# Tuning a minibinder against the ATP synthase epsilon chain

The target is the ATP synthase epsilon chain from Bacillota.

Target sequence: MPEKPQTKRIWLEVVTPSKLELRKEVEYVVVPTIDGIIGILPGHIRLMTPLATGVLRYKIDNQDYYMAVSEGYLEVTPHKVIVLAEAADLPEEIDVQQALAEKRKAEAEMYKPFSQNMEIALSRAISKLEVARKTGQKIE

Starting binder sequence: QNPYKPTFELPNGKTVEVELSNGTFHITRKDGKPFTEEEFEYFKERFEPRGKYKVELDEDGKVITIKRIR

Folding the sequences together gives this model.
Amino acid sequence: MPEKPQTKRIWLEVVTPSKLELRKEVEYVVVPTIDGIIGILPGHIRLMTPLATGVLRYKIDNQDYYMAVSEGYLEVTPHKVIVLAEAADLPEEIDVQQALAEKRKAEAEMYKPFSQNMEIALSRAISKLEVARKTGQKIE
Amino acid sequence: QNPYKPTFELPNGKTVEVELSNGTFHITRKDGKPFTEEEFEYFKERFEPRGKYKVELDEDGKVITIKRIR
Repeated sequence: MPEKPQTKRIWLEVVTPSKLELRKEVEYVVVPTIDGIIGILPGHIRLMTPLATGVLRYKIDNQDYYMAVSEGYLEVTPHKVIVLAEAADLPEEIDVQQALAEKRKAEAEMYKPFSQNMEIALSRAISKLEVARKTGQKIE
Repeated sequence: QNPYKPTFELPNGKTVEVELSNGTFHITRKDGKPFTEEEFEYFKERFEPRGKYKVELDEDGKVITIKRIR
């Protein structure tokens, strides 16, 4: 008897220049792009777009999971999502005190003459802190 | 070796390899053939709006480079 579930799955691969961070079949992925945050279900139309720094969310076995991603590249096909990011951090890889220090440093540099690099650094620190918060760490 | 060079599928079904190094993407067709103009424009349309990236094609038409410029 075929177990023809309505629980379709899509492959999620998250890759950095140094390693494969994640490869799992997931129920959905929510990913930050330059055009906003998009939700990806199995069977999604093909899409290629720049990835934005932010929080990536995915679901496996009725549980939500989170990771911080830097800017990069996103490809979506009906069966696969590939995230190529300069950096990616699983919750267990995030040092909250270091992320707070990174945030504070970026904010101080924005007081000085404006730099796009400081905006990116700030966004990355905020993304790490949000992942930590979503996964049970208390952030003031 | 570079075990983390993901492959992607273009809308026309052709497969490309993408390497990200120091904020720069290097993209080649897996079949080794030059990119068509339509394939090159596809990457330009995706990356060059908003002024953050510059998309270039090498002299042989085989490597697309996408560089962060701001």

All structures and binding outcomes here are computational predictions, not measurements.

## The binder's loops and first strand

The starting binder is our initial parent sequence, and the first design makes the substitutions Y4->Q, L20->F and Y42->W. Binder Y4 lies against target V15 and L20, binder L20 against target P17, A85 and E86, and helix residue Y42 against target M48. The design ranks lower. It cannot be placed reliably on the target, so contacts offer no explanation.

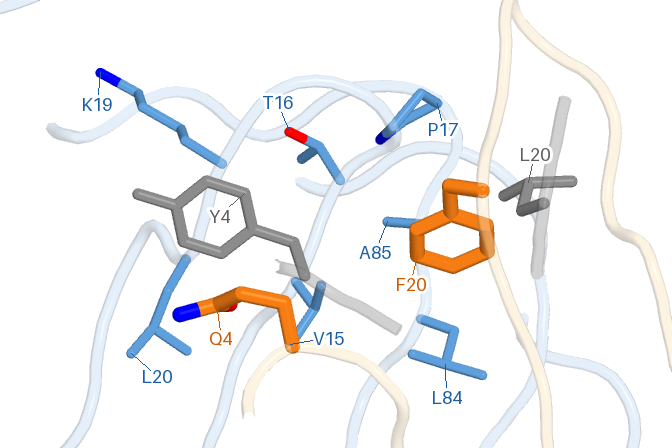
Binder L20->F and Y4->Q near target V15, P17, L20 and A85, with old side chains gray, new ones orange and target residues blue. Throughout, dashed lines are the polar contacts of just the one model drawn; the text goes by what most predictions agree on, which may be fewer bonds.

Next come P6->K, N22->R and F25->D. Loop residue P6 rests on target I82 and L84, N22 grazes target E86, and F25, on the third strand, covers target G72, Y73 and L84. This ranks far worse, with no dependable binding geometry. Putting charges against a largely nonpolar patch is a plausible cause.

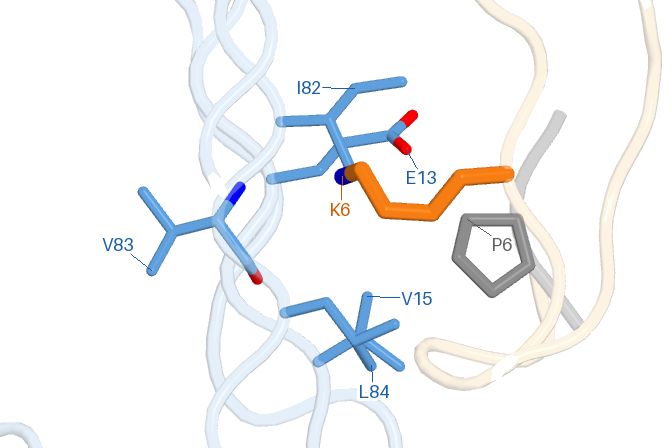
P6->K, laid onto the parent's pose, near target V15, I82 and L84.

Y4->Q now accompanies E9->W and Y42->F. The tyrosines meet target V15, L20 and M48, while first-strand E9 forms a salt bridge with target R46 and a backbone hydrogen bond to target E75. The combination is predicted to destabilize the complex. Its pose is uncertain, leaving the cause open.

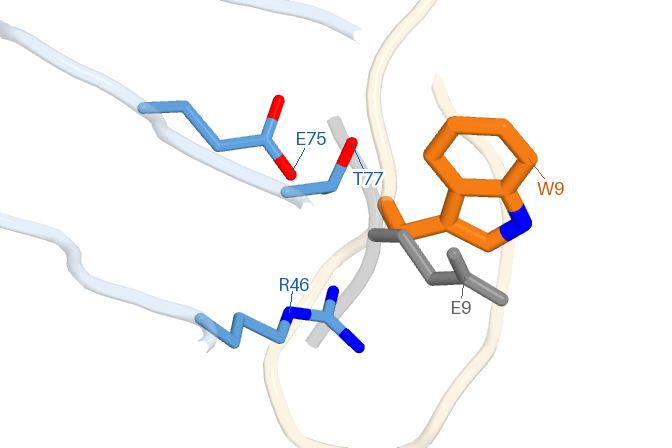
E9->W beside target R46, E75 and T77.

N2->L and P6->A alter loop residues that respectively brush target P17 and sit on target I82 and L84. The ranking is essentially unchanged, so the parent stays. A6 still reaches target L84, and binder Y4 gains a backbone hydrogen bond with target P17, perhaps offsetting the smaller side chain.

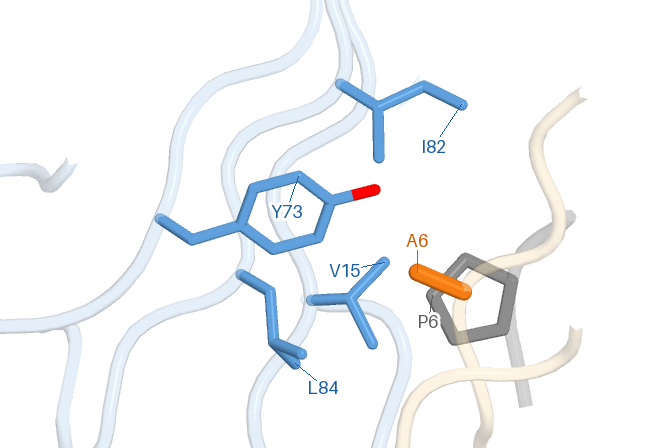
P6->A near target V15, I82 and L84.

Another design combines Y4->E, E9->M and R70->F. It replaces the ring on target V15 and L20, the salt-bridge partner of target R46, and a terminal residue skimming target Q116. It ranks worse and has no trustworthy pose. Every design lacking Y4 has fared this way, suggesting that the ring matters, though it never changes alone.

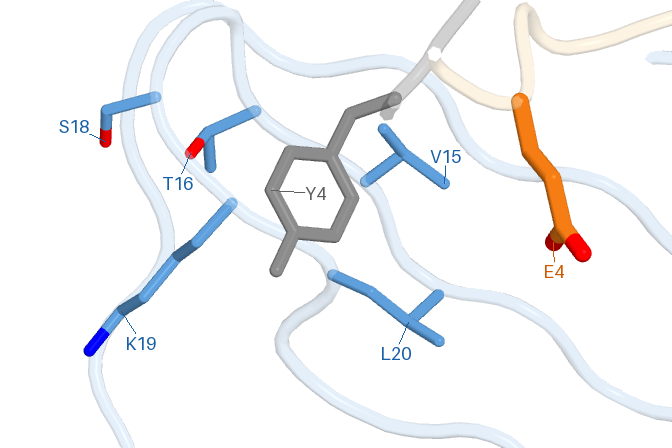
Y4->E, laid onto the parent's pose, near target V15, K19 and L20.

## The helix and the central sheet

R46->H, R50->F and K52->N change the binder's helix and the following loop. Binder R46 lies on target M48 and hydrogen bonds to its backbone, R50 touches target I34 and pairs with D35, and K52 has no consistent partner. The design ranks level with the parent and is not kept. H46 makes only glancing contact, but F50 covers target I34 and D35, and N52 also reaches I34, so gains may balance losses.

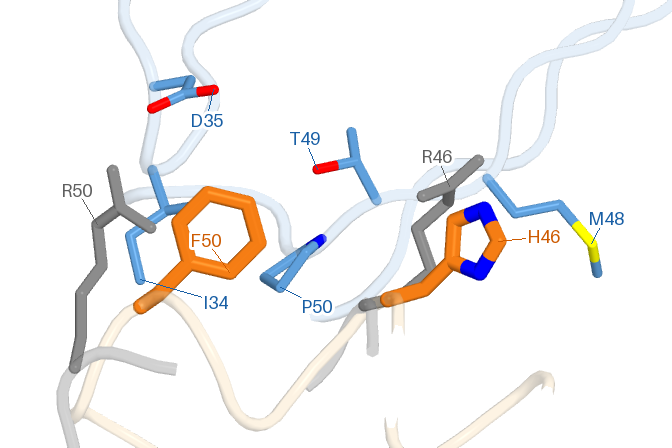
Binder R50->F and R46->H near target I34, D35, M48 and P50.

F8->M and F25->L replace two rings in the binder's sheet. F8 spans target M48, Y73, E75 and I82, while F25 sits over target G72, Y73 and L84. This design ranks far higher and becomes the parent sequence.

M8 now touches target E75, and L25 target Y73. Binder Y4 gains a hydrogen bond to target E13, and the T7 backbone one to target K80, while the salt bridges from E9 to target R46 and from R68 to target E71 disappear. The contacts alone hardly explain so large a gain. Slimmer, more flexible side chains may let the sheet settle better, but neither substitution can be credited separately.

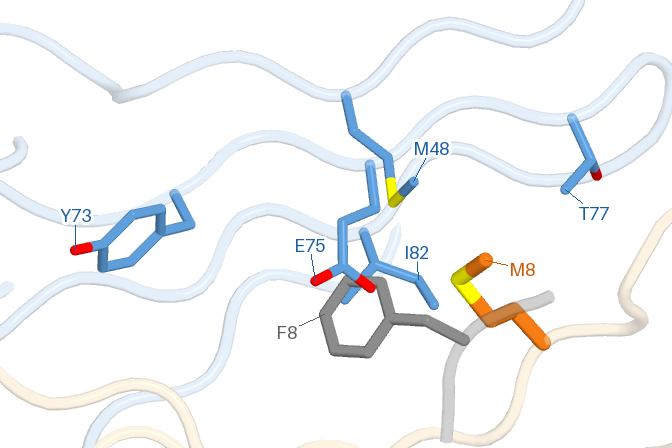
F8->M among target M48, Y73, E75 and I82.

Onto that parent go F43->Y, F47->M and D58->S. In the helix, F43 contacts target M48, and F47 contacts target M48, T49, P50 and Y73; loop residue D58 has no lasting contact. The set is predicted to stabilize the complex and is carried forward into the parent sequence.

Y43 stays on target M48, and M47 retains target M48, P50 and Y73. Binder Y42 shifts from target M48 to hydrogen bond with target R46, and M8 reaches target T77. A pliable methionine may ease the helix's fit, although its contribution is not isolated.

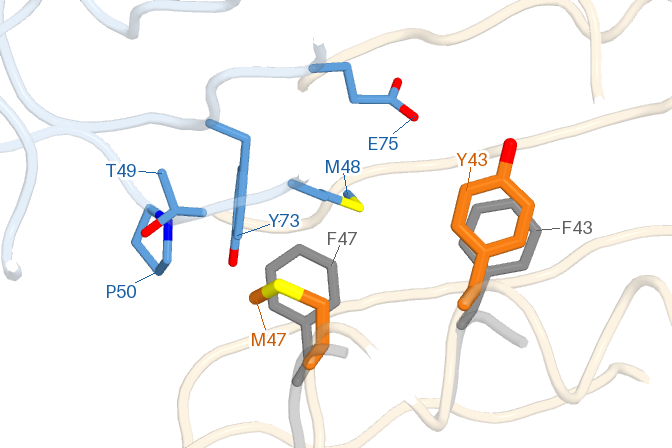
F47->M and F43->Y around target M48, P50 and Y73.

M8->K, E9->D and L25->M return to the sheet. M8 lies along target E75, T77 and I82, the E9 backbone bonds to target R46, and L25 meets target Y73 and L84. The rank hardly moves, and the parent is retained. K8 forms a salt bridge with target E75 and M25 extends to target M48 and E75. Against that, K8 sits near the positive target R46, and Y42 loses its hold on that arginine, so the effects may cancel.

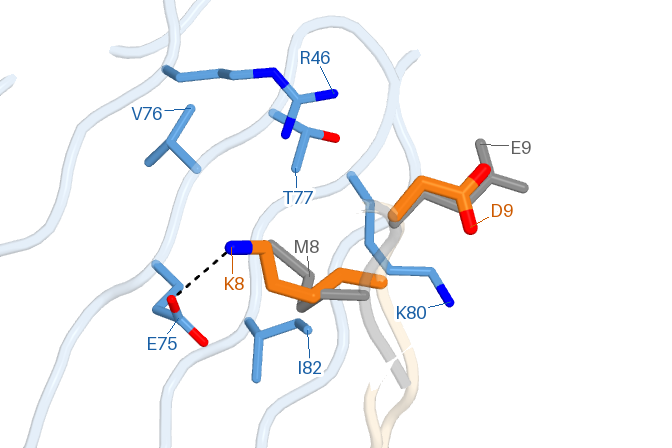
M8->K and E9->D near target R46, E75, T77 and I82.

## The polar rim and neighboring nonpolar patches

P6->E, R46->K and Y53->A replace binder residues resting, respectively, on target V15 and I82, on M48, and on P50 and Y73. The design ranks far lower. E6 forms salt bridges with target R23 and K80 but approaches the like charge of target E13. K46 bonds to the backbone of target R46, and A53 loses touch with the target. Charge repulsion and the missing fourth-strand ring could outweigh the new polar bonds.

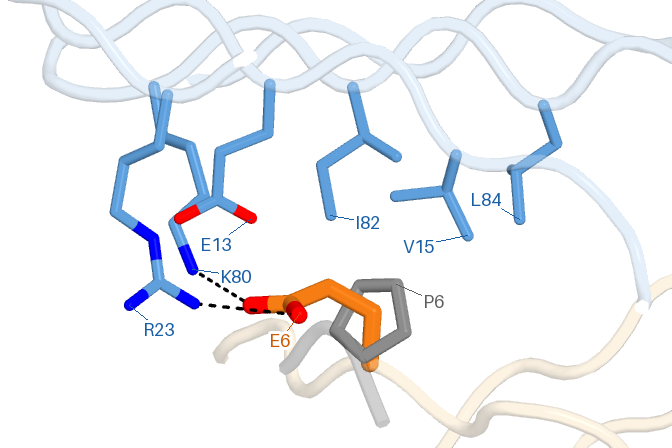
P6->E among target E13, R23, K80 and I82.

The next design carries E9->S, P11->E and R50->Y. Binder E9 and P11 both engage target R46, while R50 pairs with target D35 and leans on P50. It ranks about the same and is not adopted. S9 and E11 contribute little contact, but Y50 covers target I34, D35 and P50 and hydrogen bonds to D35 and T49. Tyrosine seems a workable alternative to the salt bridge.

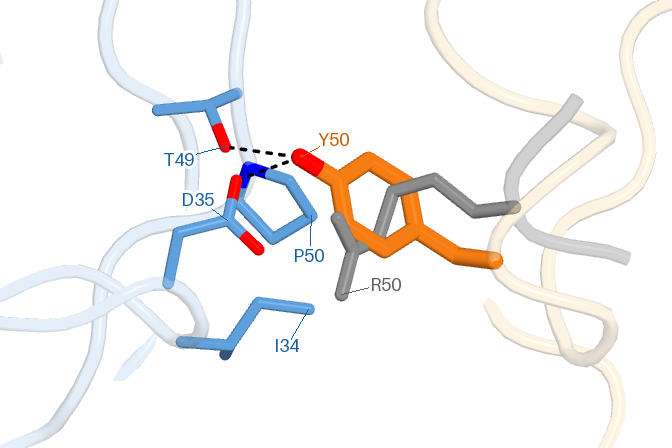
R50->Y beside target I34, D35, T49 and P50.

Consider N2->K, M47->F and R50->S. N2 bonds to the backbone of target T16 and touches S18 and K19, M47 nestles among target M48, P50 and Y73, and R50 pairs with target D35. Together the substitutions are predicted to destabilize the complex greatly. K2 and S50 both disengage, and T7 loses its backbone bond to target K80, while F47 keeps methionine's partners. Lost anchoring at the rim probably contributes.

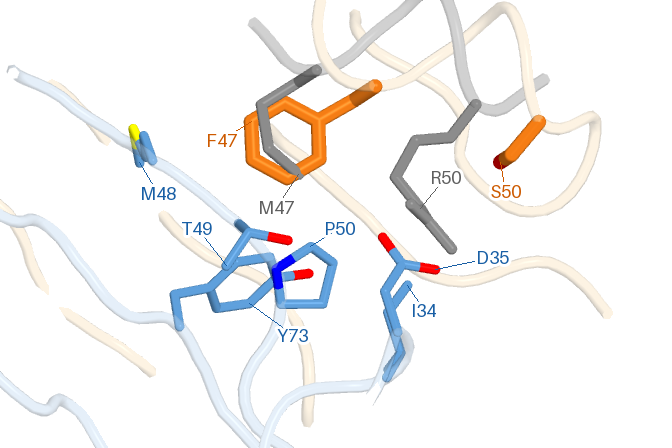
M47->F and R50->S near target D35, M48, P50 and Y73.

N2->D and L10->N change the asparagine bonded to target T16 and a first-strand leucine that just reaches target R46. The result ranks worse. N10 gains a backbone bond to that arginine, but Y42 lets go of it and D2 finds no stable partner, losses that may account for the drop.

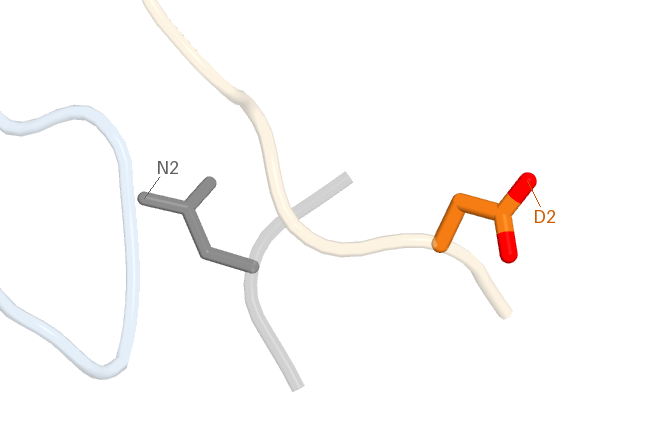
N2->D, with the parent binder laid onto the new pose and no target residue close enough to draw.

P11->D, V18->W and I66->F follow. P11 sits against target R46, second-strand V18 against target I82 and L84, and fifth-strand I66 against target M48 and Y73. This design ranks much lower. D11 makes a salt bridge with target R46, which loses its hydrogen bond to Y42. W18 leaves target I82 for M48 and E75, and F66 keeps isoleucine's neighbors. The larger rings may crowd a surface that already fits closely.

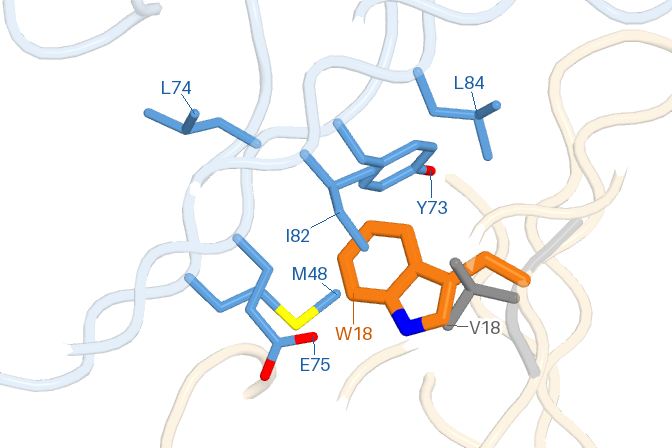
V18->W among target M48, E75, I82 and L84.

P6->E appears again, with E9->Q, altering the proline on target V15 and I82 and the residue whose backbone bonds to target R46. The pair ranks lower. E6 keeps proline's partners but lies near target E13, from which Y4 detaches, and Q9 only skims target T77. Both designs with E6 lose that Y4 bond, suggesting that an acid disturbs this corner.

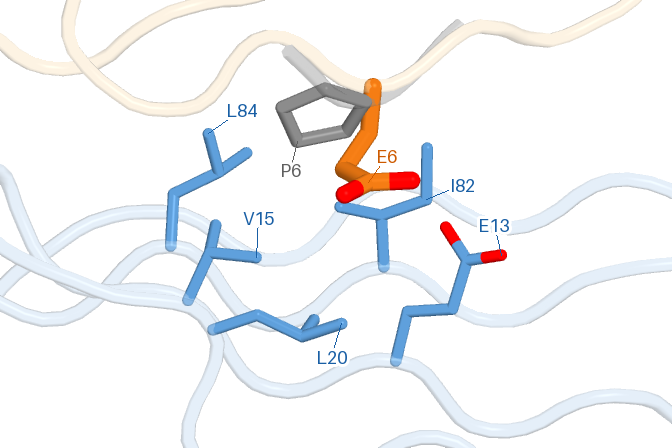
P6->E near target E13, V15 and I82.

## Around target M48, P50 and Y73

Y53->K and R68->F replace a ring lying on target P50 and Y73 and a fifth-strand arginine at the edge of that same tyrosine. The prediction is a strongly destabilized complex. Both new side chains touch target P50, but neither holds Y73. Alanine at binder position 53 also accompanied a large drop, so losing the ring is the likeliest cause.

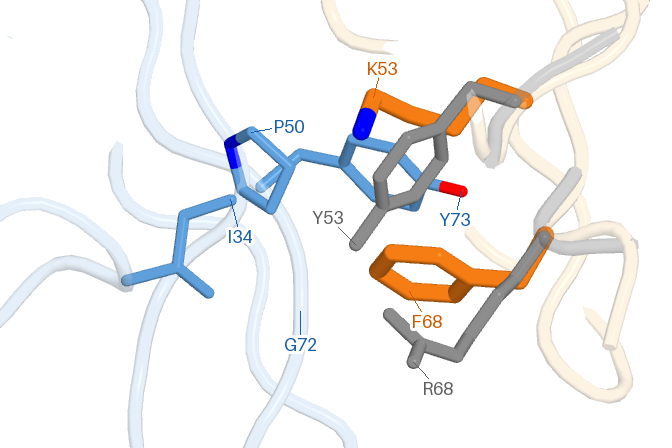
Y53->K and R68->F near target P50 and Y73.

With N2->Q, N22->K and R46->F, the residues replaced are bonded to target T16, loosely beside target E86 and resting on target M48, respectively. The ranking is much the same, and the parent stands. Q2 disengages and K22 remains peripheral, but F46 spreads over target R46, L47 and M48, and Y43 hydrogen bonds to target E75, possibly compensating.

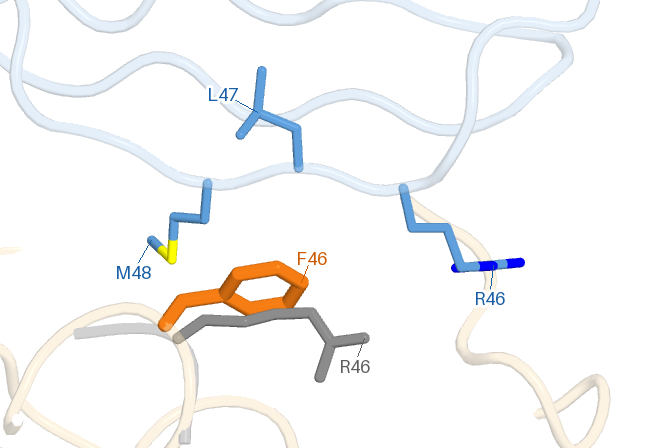
Binder R46->F beside target R46, L47 and M48.

M47->F and R50->T change the helix residues that meet target M48, P50 and Y73 and pair with target D35. This ranks worse. F47 has the same neighbors as methionine, but T50 no longer reaches the target. Target R46 gains a salt bridge with E9 while losing its P11 contact and Y42 hydrogen bond. The short side chain at 50, the stiffer ring at 47, or both could be responsible.

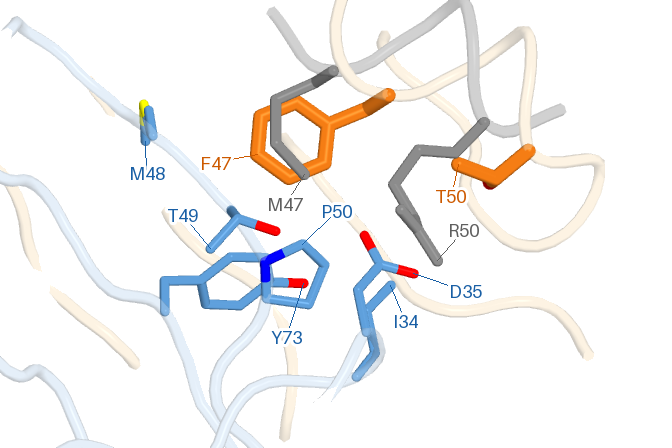
M47->F and R50->T near target D35, M48, P50 and Y73.

P6->L, L20->Y and M47->F enlarge side chains across the interface. Binder P6 rests on target V15 and I82, binder L20 on target Y73 and L84 through E86, and M47 on target M48, P50 and Y73. The design ranks far worse. L6 adds target L84, Y20 hydrogen bonds to target E86, and F47 adds target T49, yet Y4 loses target E13 and T7 its backbone bond to target K80. The extra bulk may lever the binder's N-terminal segment out of position.

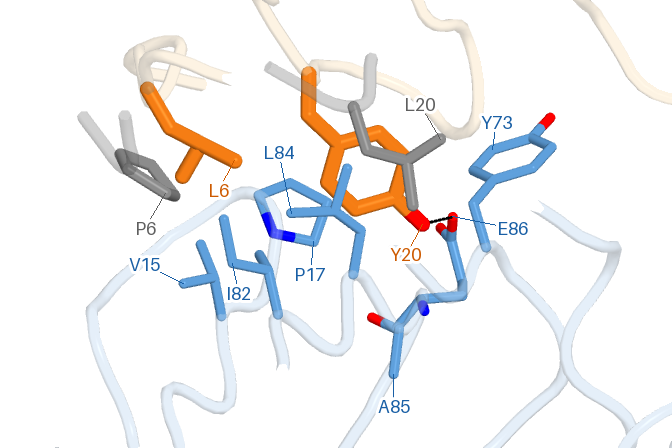
Binder L20->Y and P6->L near target V15, P17, L84 and E86.

## The whole interface

The best design carries F8->M, F25->L, F43->Y, F47->M and D58->S. It ranks far higher than the start, and its interface is predicted with confidence.

Final binder sequence: QNPYKPTMELPNGKTVEVELSNGTLHITRKDGKPFTEEEFEYYKERMEPRGKYKVELSEDGKVITIKRIR

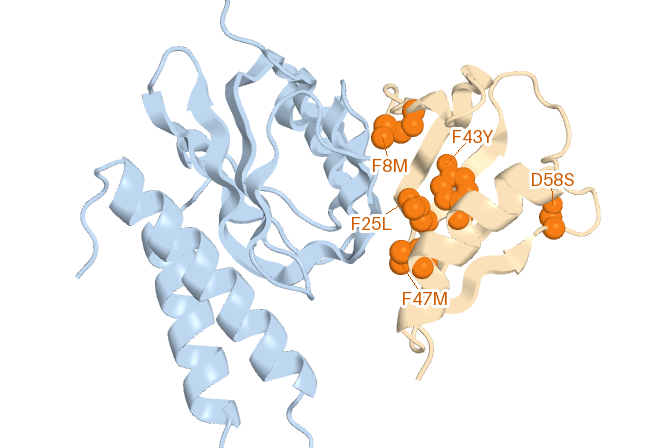
The final complex, with the target pale blue, the binder pale orange and side chains that differ from the start as orange spheres.

The predictions favor moderately sized nonpolar side chains over target M48, P50, Y73, I82 and L84. On the binder, these are methionine at 8 and 47, leucine at 20 and 25, valine at 18 and isoleucine at 66, although K8 with M25 is tolerated. Around them, the models favor tyrosines: Y4 on target E13 and V15, Y42 on target R46, Y43 on target M48, and Y53 on target P50 and Y73. Binder position 6 appears to suit a compact, uncharged residue, and position 50 one that reaches target D35, whether arginine, tyrosine or phenylalanine. Binder position 46 is more forgiving.

Because substitutions always come in groups, these preferences remain inferences. The predictions argue against removing Y4 or Y53, putting charge at 6, shortening 50, or placing large rings at 18, 20, 47 and 66. They favor a close, uncrowded fit over added bulk or extra salt bridges.